# A minibinder against a bacterial CPCC family cysteine-rich protein

The starting design is a 93-residue minibinder that lays its second and third helices, along with two strands, against a bacterial CPCC family cysteine-rich protein.

Target sequence: MIQSSSVCCPCCGHRTLRERGAFEICPVCFWQDDGQDEHNAAESLGGPNEISLSEGRSNYKLFGASRRQDLTHVRLPRPDERVGDA

Starting binder: QLIKLSKKDLKEVERIAKELAKYAVLEDKNGKYIVPLQGGAYLEFKTKKEAEKWAKDRDYKIMVFLLRRGVSKKEATKIIKRMIDENHEDYNQ

Co-folded model of the target and the binder:
Amino acid sequence: MIQSSSVCCPCCGHRTLRERGAFEICPVCFWQDDGQDEHNAAESLGGPNEISLSEGRSNYKLFGASRRQDLTHVRLPRPDERVGDA
Amino acid sequence: QLIKLSKKDLKEVERIAKELAKYAVLEDKNGKYIVPLQGGAYLEFKTKKEAEKWAKDRDYKIMVFLLRRGVSKKEATKIIKRMIDENHEDYNQ
């Protein structure tokens, strides 16, 4: 049984992570959570994503993944991963 | 105010990341090499070398990120190993 996800991925907004800042890769958008949030979203932190959180968010809206090279790995969010009725 | 890492530091980080990558890669029943991710997701590779290279590059980047922020090599290794352990547990369920 997959362990319960309780926090939202900062890139795609879906409830896919166990905790923030643990370097887990969101299965929906493939963002690797290095702990970026709103206060540093515009900066590339030199972490495993290599791009800024803002860029990853824009990419997800545009083509469904944080980075183009991850398009073959992503998936649609499950119902329990969606936040609210959105 | 990030810490600069010496060339010697980066070589040691690569050595550690290589060892962590060996730990991360699993062989499934079909002889494929995989790197488990969270929630039961995983990446598949044709060869062990490809799987280990992907995992090494990931772990290297995390190590550098953490060390530049003052986390020790020992603690950074523990953080990455915990991530890998949790991903293995998810995959094996």
């Amino acid at each position: 049984m997959i362990q319960s996800s309780s926090v939202c991925c900062p890139c795609c907004g879906h409830r896919t992570l166990r905790e923030r800042g643990a370097f887990e890769i969101c299965p929906v958008c493939f963002w690797q959570d290095d702990g970026q949030d709103e206060h540093n979203a515009a900066e590339s932190l030199g972490g495993p994503n290599e791009i800024s959180l803002s860029e990853g968010r824009s990419n997800y809206k545009l083509f469904g993944a944080s980075r183009r090279q991850d398009l073959t790995h992503v998936r649609l969010p499950r119902p329990d991963e969606r936040v609210g009725d959105a | 105010q990030l810490i600069k890492l010496s060339k010697k530091d980066l070589k040691e980080v690569e050595r550690i990341a290589k060892e962590l990558a060996k730990y991360a890669v699993l062989e499934d029943k079909n002889g494929k090499y995989i790197v488990p991710l969270q929630g039961g997701a995983y990446l598949e590779f044709k060869t062990k070398k490809e799987a280990e290279k992907w995992a090494k590059d990931r772990d290297y980047k995390i190590m550098v990120f953490l060390l530049r922020r003052g986390v020790s090599k020992k603690e950074a290794t523990k953080i990455i190993k915990r991530m890998i352990d949790e991903n293995h547990e998810d995959y094996n369920q």

The structures here are computed, as are the binding outcomes drawn from their interfaces, and nothing is measured.

The binder's I62, F65, L66, I79 and M83 gather around target F23. On one side, its strands bring L37 and L43 to target F30 and Q38 to the backbone of target T16. Helix 2 runs past target Q32, P48, E50 and L45, while helix 3 forms salt bridges with target R18 and E19. Each variant carries replacements in the binder and is compared with the incumbent, the best design so far.

## The charged rim

Due to K to R at position 61, N to H at 87 and D to E at 90, the predicted interaction is undermined. R61 and E90 keep their salt bridges to target E50 and R18, but R61 comes near target R67, a like charge, and H87 loses a faint touch on R18. Helix 3 also lets go of target F23 and E19, so conserving charge does not guarantee the same fit.

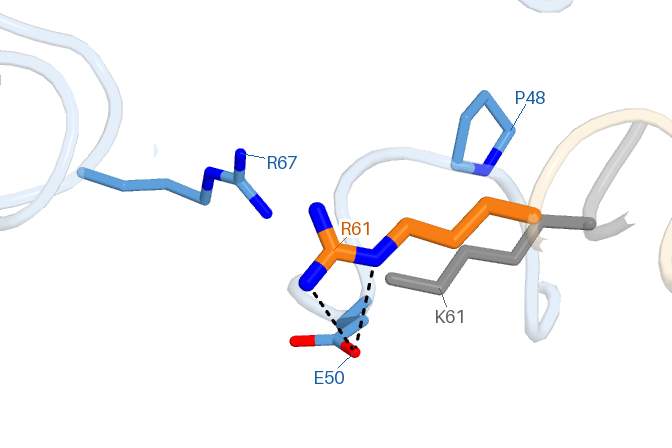
K to R at position 61 beside target P48, E50 and R67, with the old side chain gray, the new one orange and target residues blue. Each close-up shows one of several predicted models, with close polar atoms joined by dashes; the text goes by what most predictions agree on, which may be fewer bonds.

The variant with Q to P at position 38, R to K at 82 and E to L at 86 shows essentially no change in predicted affinity. Proline gives up the hydrogen bond to the target T16 backbone, and K82 scarcely reaches target E19. L86 trades a salt bridge with target R18 for packing and removes a negative charge near target E24, while binder G39 gains a backbone hydrogen bond to target R78. Gains and losses may cancel, and the starting design stays.

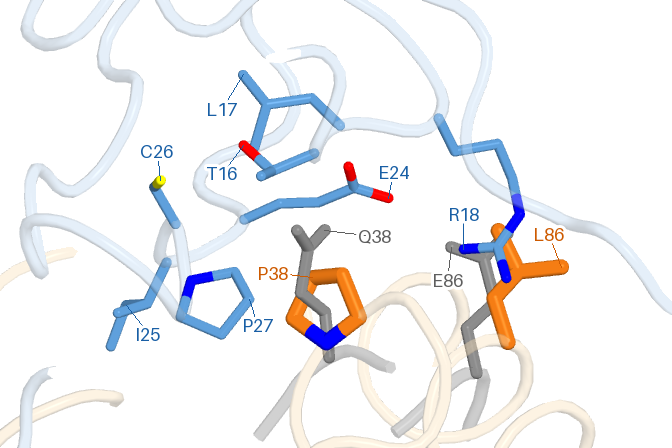
Q to P at position 38 and E to L at 86, with target T16, R18, E24 and I25.

## The strand at position 38 and helix 2

Incorporating Q to W at position 38 and R to M at 69 is expected to reduce affinity. Tryptophan spreads over target S5, T16, L17 and R18 and hydrogen-bonds to E24, but the bond to the T16 backbone goes. Methionine cannot supply arginine's hydrogen bond to the target L45 backbone. The extra surface apparently does not repay these losses.

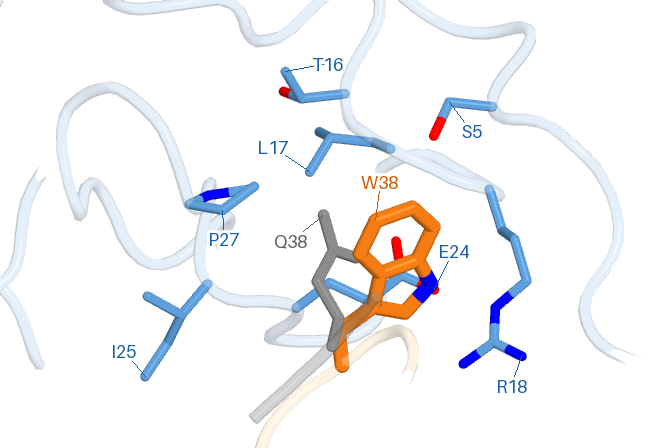
Q to W at position 38 among target S5, T16, L17, R18 and E24.

The modelled outcome of Q to L at position 38, I to F at 62 and R to N at 69 is a large loss of engagement. The complex cannot be placed reliably, so only the old contacts can guide us. Leucine cannot bond to target T16 through its side chain, asparagine may fall short of target L45, and phenylalanine may crowd target F23 and P48.

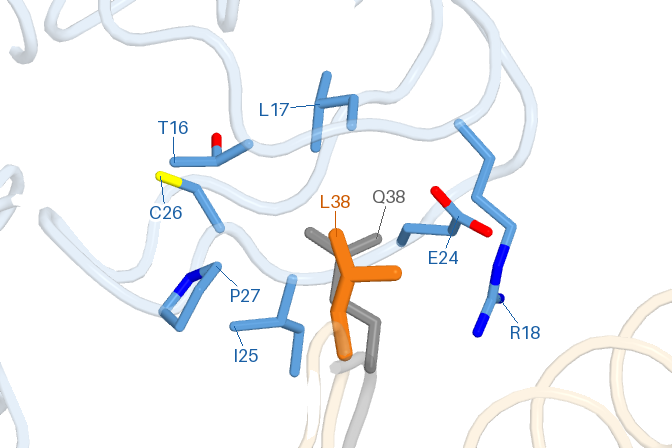
Q to L at position 38, with target T16, E24 and I25.

According to the prediction, the variant with Q to S at position 38, R to E at 58 and F to G at 65 binds far worse than the incumbent. Its pose is also uncertain. Glycine is a natural suspect, since it removes a ring that lay against target F23, D34, L45 and G47 and tends to destabilize helices, but nothing isolates it.

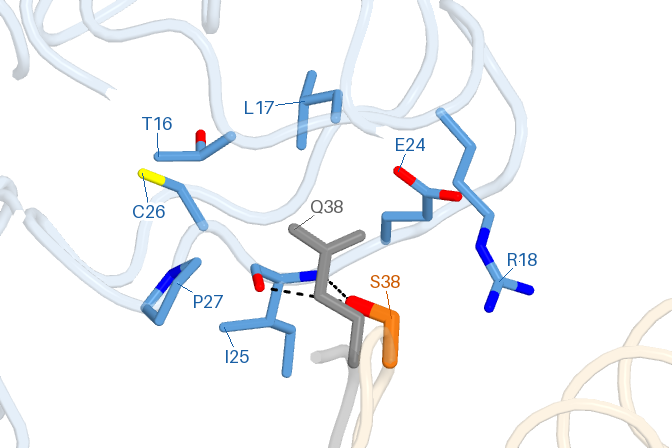
Q to S at position 38 near target T16, E24 and I25.

With L to R at position 37, Q to S at 38 and G to S at 39, the computed interaction is severely undermined. No dependable pose emerges. A charge replaces the leucine that rested on target F30, and both neighboring positions change with it, which plausibly unsettles this whole edge.

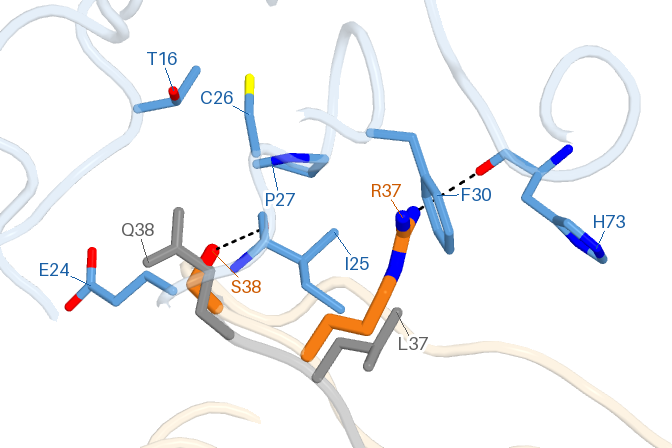
Q to S at position 38 and L to R at 37, with target T16, I25 and F30.

## Around target F23 and R18

The variant with M to F at position 83 and E to L at 86 brings a gain in predicted affinity and becomes the incumbent. F83 keeps the contact with target F23, now between aromatic residues. L86 lies against target R18, the charge clash with target E24 is gone, and binder N87 gains a hydrogen bond to R18. L86 appeared earlier without a net gain, which hints at F83, although its companions then were different.

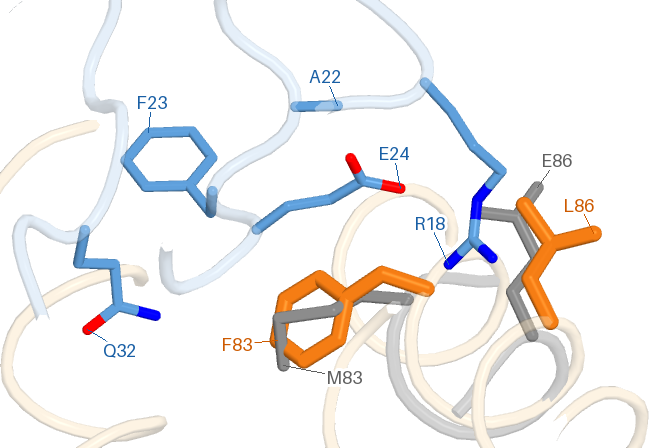
M to F at position 83 and E to L at 86, with target R18, F23 and E24.

Incorporating L to F at position 43, K to R at 61 and R to M at 82 is predicted to reduce affinity sharply. There is no trustworthy pose to inspect. Methionine cannot keep the salt bridge to target E19, and phenylalanine may be too bulky where leucine met target F30 and H73.

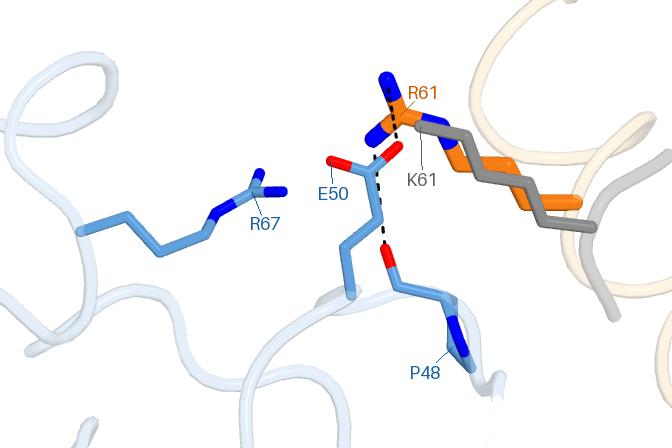
K to R at position 61, with target P48, E50 and R67.

For F to A at position 83 and D to E at 90, the computed outcome is a loss. E90 holds the salt bridge to target R18 and adds a hydrogen bond to target S4, but alanine no longer reaches target F23. That lost packing is the likelier cause, though E90 has now featured in two weaker variants.

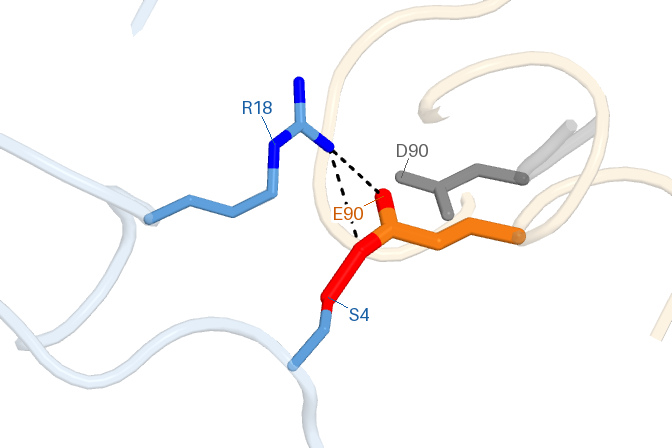
D to E at position 90 beside target S4 and R18.

The prediction has the variant with I to F at position 62 and I to M at 79 binding much worse than the incumbent. F62 still meets target F23 but leaves P48, and M79 makes no lasting contact. Binder K61 loses its salt bridge to target E50 and F65 comes off target L45, despite new packing elsewhere. The larger ring may be displacing helix 2.

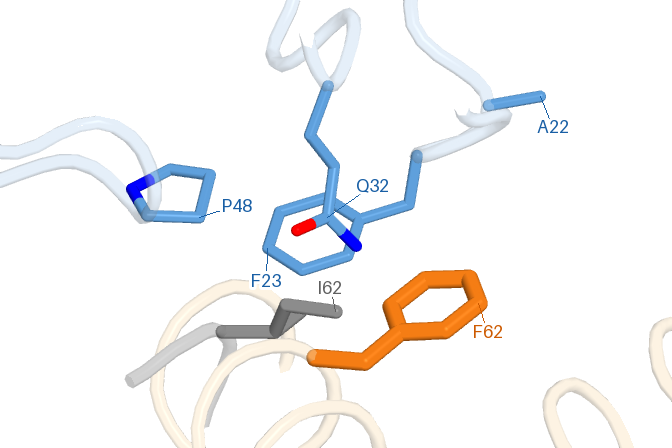
I to F at position 62 among target A22, F23, Q32 and P48.

## Target Q32 and the neighboring hydrophobic patch

Due to K to E at position 22, K to F at 56 and R to N at 58, the modelled interaction is reinforced, and all three are carried forward. Positions 22 and 56 have no stable contact with the target before or after. Where arginine merely leaned on target Q32, asparagine hydrogen-bonds to it, a natural pairing of amides. That is the most visible explanation, even though binder N87 loses its bond to target R18.

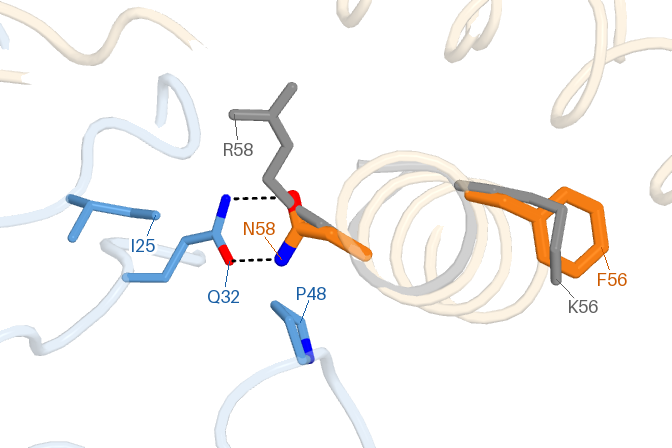
R to N at position 58 and K to F at 56, with target I25, Q32 and P48.

The variant with L to K at position 37 and W to I at 54 suffers a large loss in predicted affinity. Lysine leaves target F30 for I25, while the smaller I54 loses tryptophan's contact with I25. This nonpolar patch seems poorly served by a charged side chain.

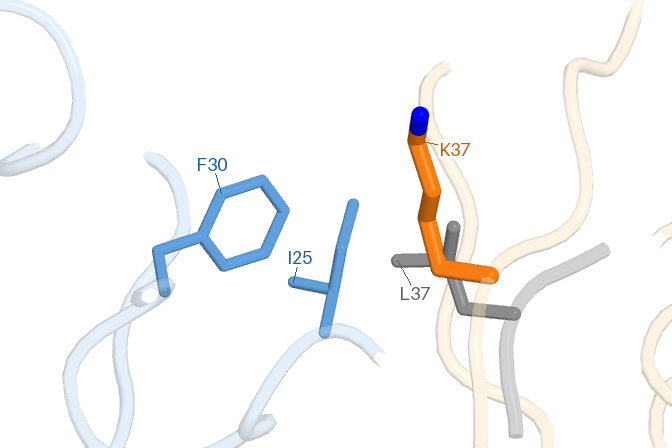
L to K at position 37, with target I25 and F30.

Incorporating N to G at position 58, K to F at 61 and R to K at 69 is expected to cut affinity steeply. The placement is unreliable, but the chemistry is suggestive. Glycine and phenylalanine cannot provide the polar links to target Q32 and E50, and lysine may not reproduce arginine's bond to the target L45 backbone.

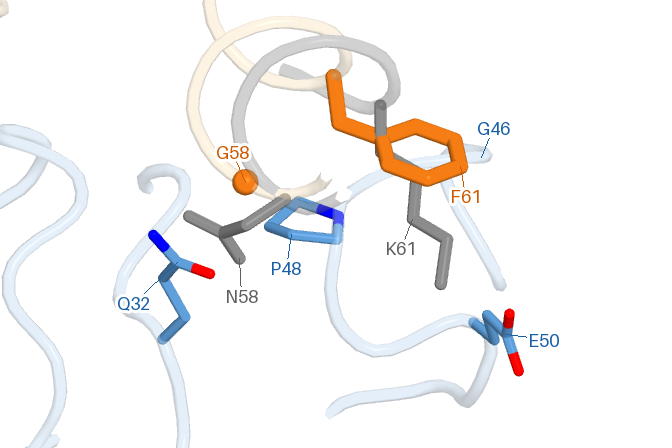
K to F at position 61 and N to G at 58, with target Q32, P48 and E50.

## Helix 3 and the flanking contacts

The predicted outcome of V to A at position 13, T to I at 77 and L to Q at 86 is an improvement, making this the new incumbent. Positions 13 and 77 make no persistent target contact. Q86 settles against target R18, which leucine was by now only grazing, while binder W54 comes off target I25. A neutral polar side chain may suit a site near both R18 and E24, though the other replacements could act through the fold.

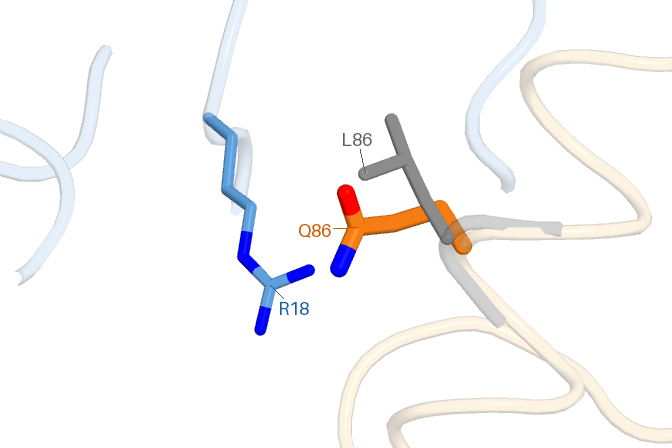
L to Q at position 86 beside target R18.

According to the prediction, the variant with N to R at position 58, F to M at 83 and Q to L at 86 binds far worse. These reversions still pack against target Q32, F23 and R18 respectively, but the hydrogen bond to Q32 disappears. The result supports the incumbent's three residues as a group.

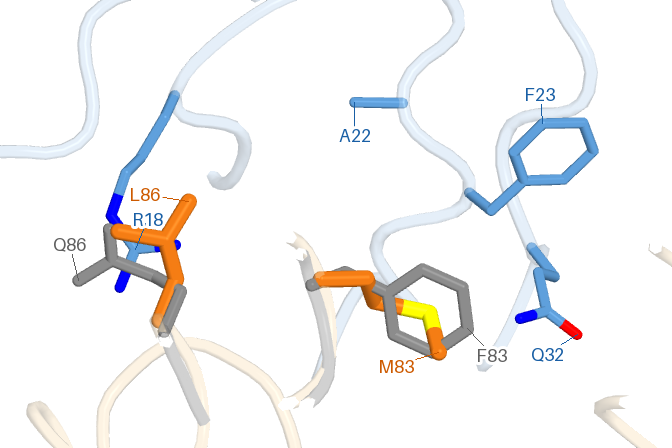
F to M at position 83 and Q to L at 86, with target R18 and F23.

With Q to F at position 38 and K to G at 61, the computed interaction is badly undermined. F38 lies on target L17, R18 and E24 without bonding to T16, and glycine abandons target P48 and E50. Binder I79 and R82 also lose target F23 and E19. Again, an aromatic at 38 does not appear to offset lost polar contacts.

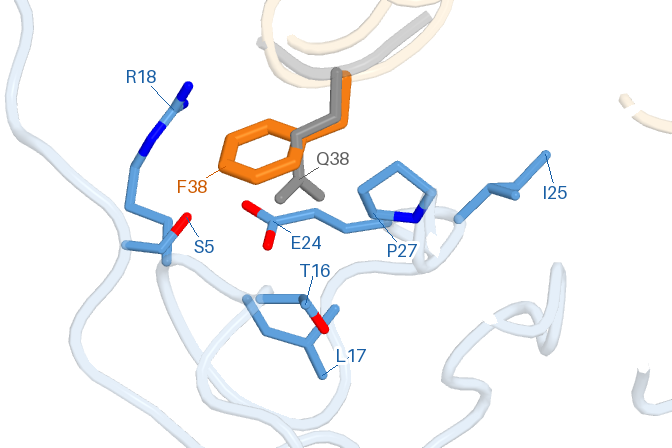
Q to F at position 38 among target T16, L17, R18 and E24.

The variant with L to E at position 37, L to A at 43 and R to D at 69 shows a large drop in predicted affinity. It yields no credible pose. Both leucines on target F30 are gone, and aspartate cannot donate a side-chain hydrogen bond to the target L45 backbone, so several supports probably fail together.

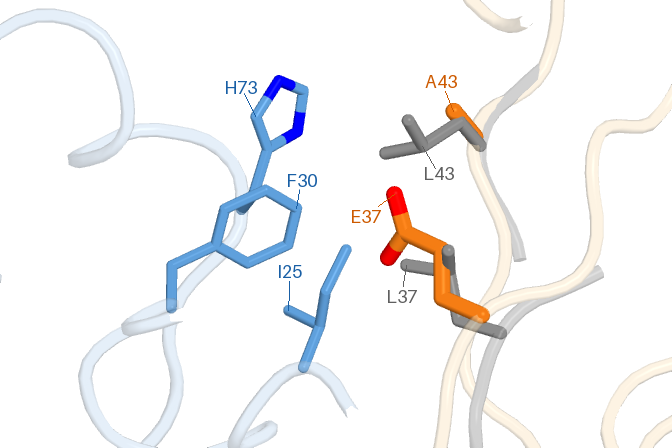
L to E at position 37 and L to A at 43, laid onto the earlier design's pose, with target I25, F30 and H73.

Incorporating K to R at position 32 and N to R at 58 is predicted to reduce affinity greatly. Binder position 32 stays clear of the target. R58 again exchanges the hydrogen bond to target Q32 for packing, and binder K61 sits near the like charge of target R67. This is the strongest hint that N58 matters, although it is still not a lone replacement.

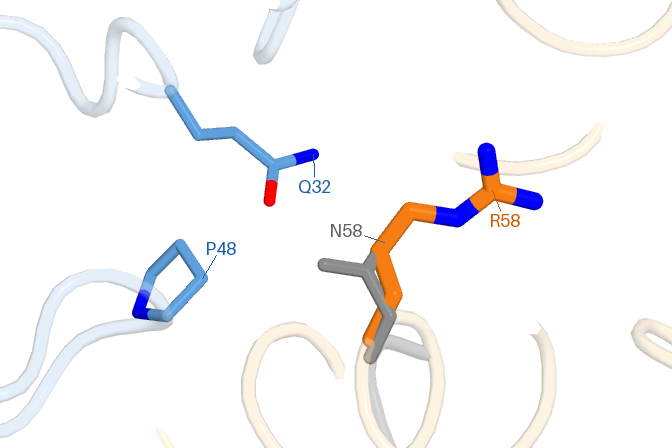
N to R at position 58, with target Q32 and P48.

## What the target wants

The best design carries A13, E22, F56, N58, I77, F83 and Q86. It is predicted to bind far better than the start, with a confidently modelled interface.

Final binder: QLIKLSKKDLKEAERIAKELAEYAVLEDKNGKYIVPLQGGAYLEFKTKKEAEKWAFDNDYKIMVFLLRRGVSKKEAIKIIKRFIDQNHEDYNQ

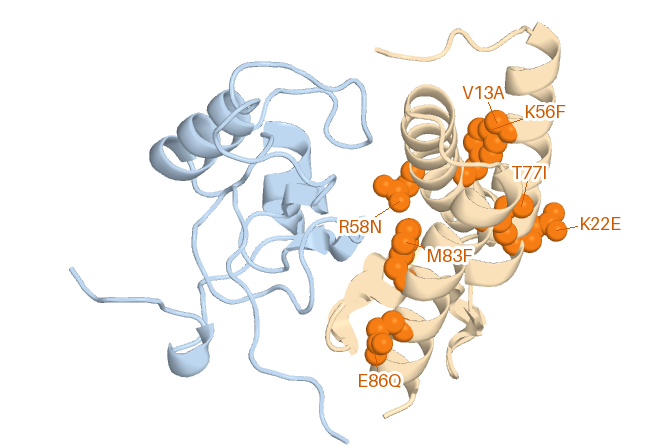
The whole final complex, with the target pale blue, the binder pale orange and side chains that differ from the start as orange spheres.

The predictions favor a hydrophobic cradle for target F23, built from binder I62, F65, L66, I79 and an aromatic at 83, with leucines at 37 and 43 covering target F30. Around it they favor well-placed polar side chains: N58 for target Q32, K61 for E50, R69 for the L45 backbone, R82 for E19, and Q86 with D90 for R18. Glutamine at 38 serves the target T16 backbone, although proline is tolerated there in one combination.

They disfavor charge at 37, aromatics at 38 or 62, glycine at the contact positions of helix 2, a small residue at 83 and a return to arginine at 58. Even conservative replacements at 61, 69 and 90 appear only in weaker variants. Because every variant changes several positions, each of these preferences is an inference from combinations.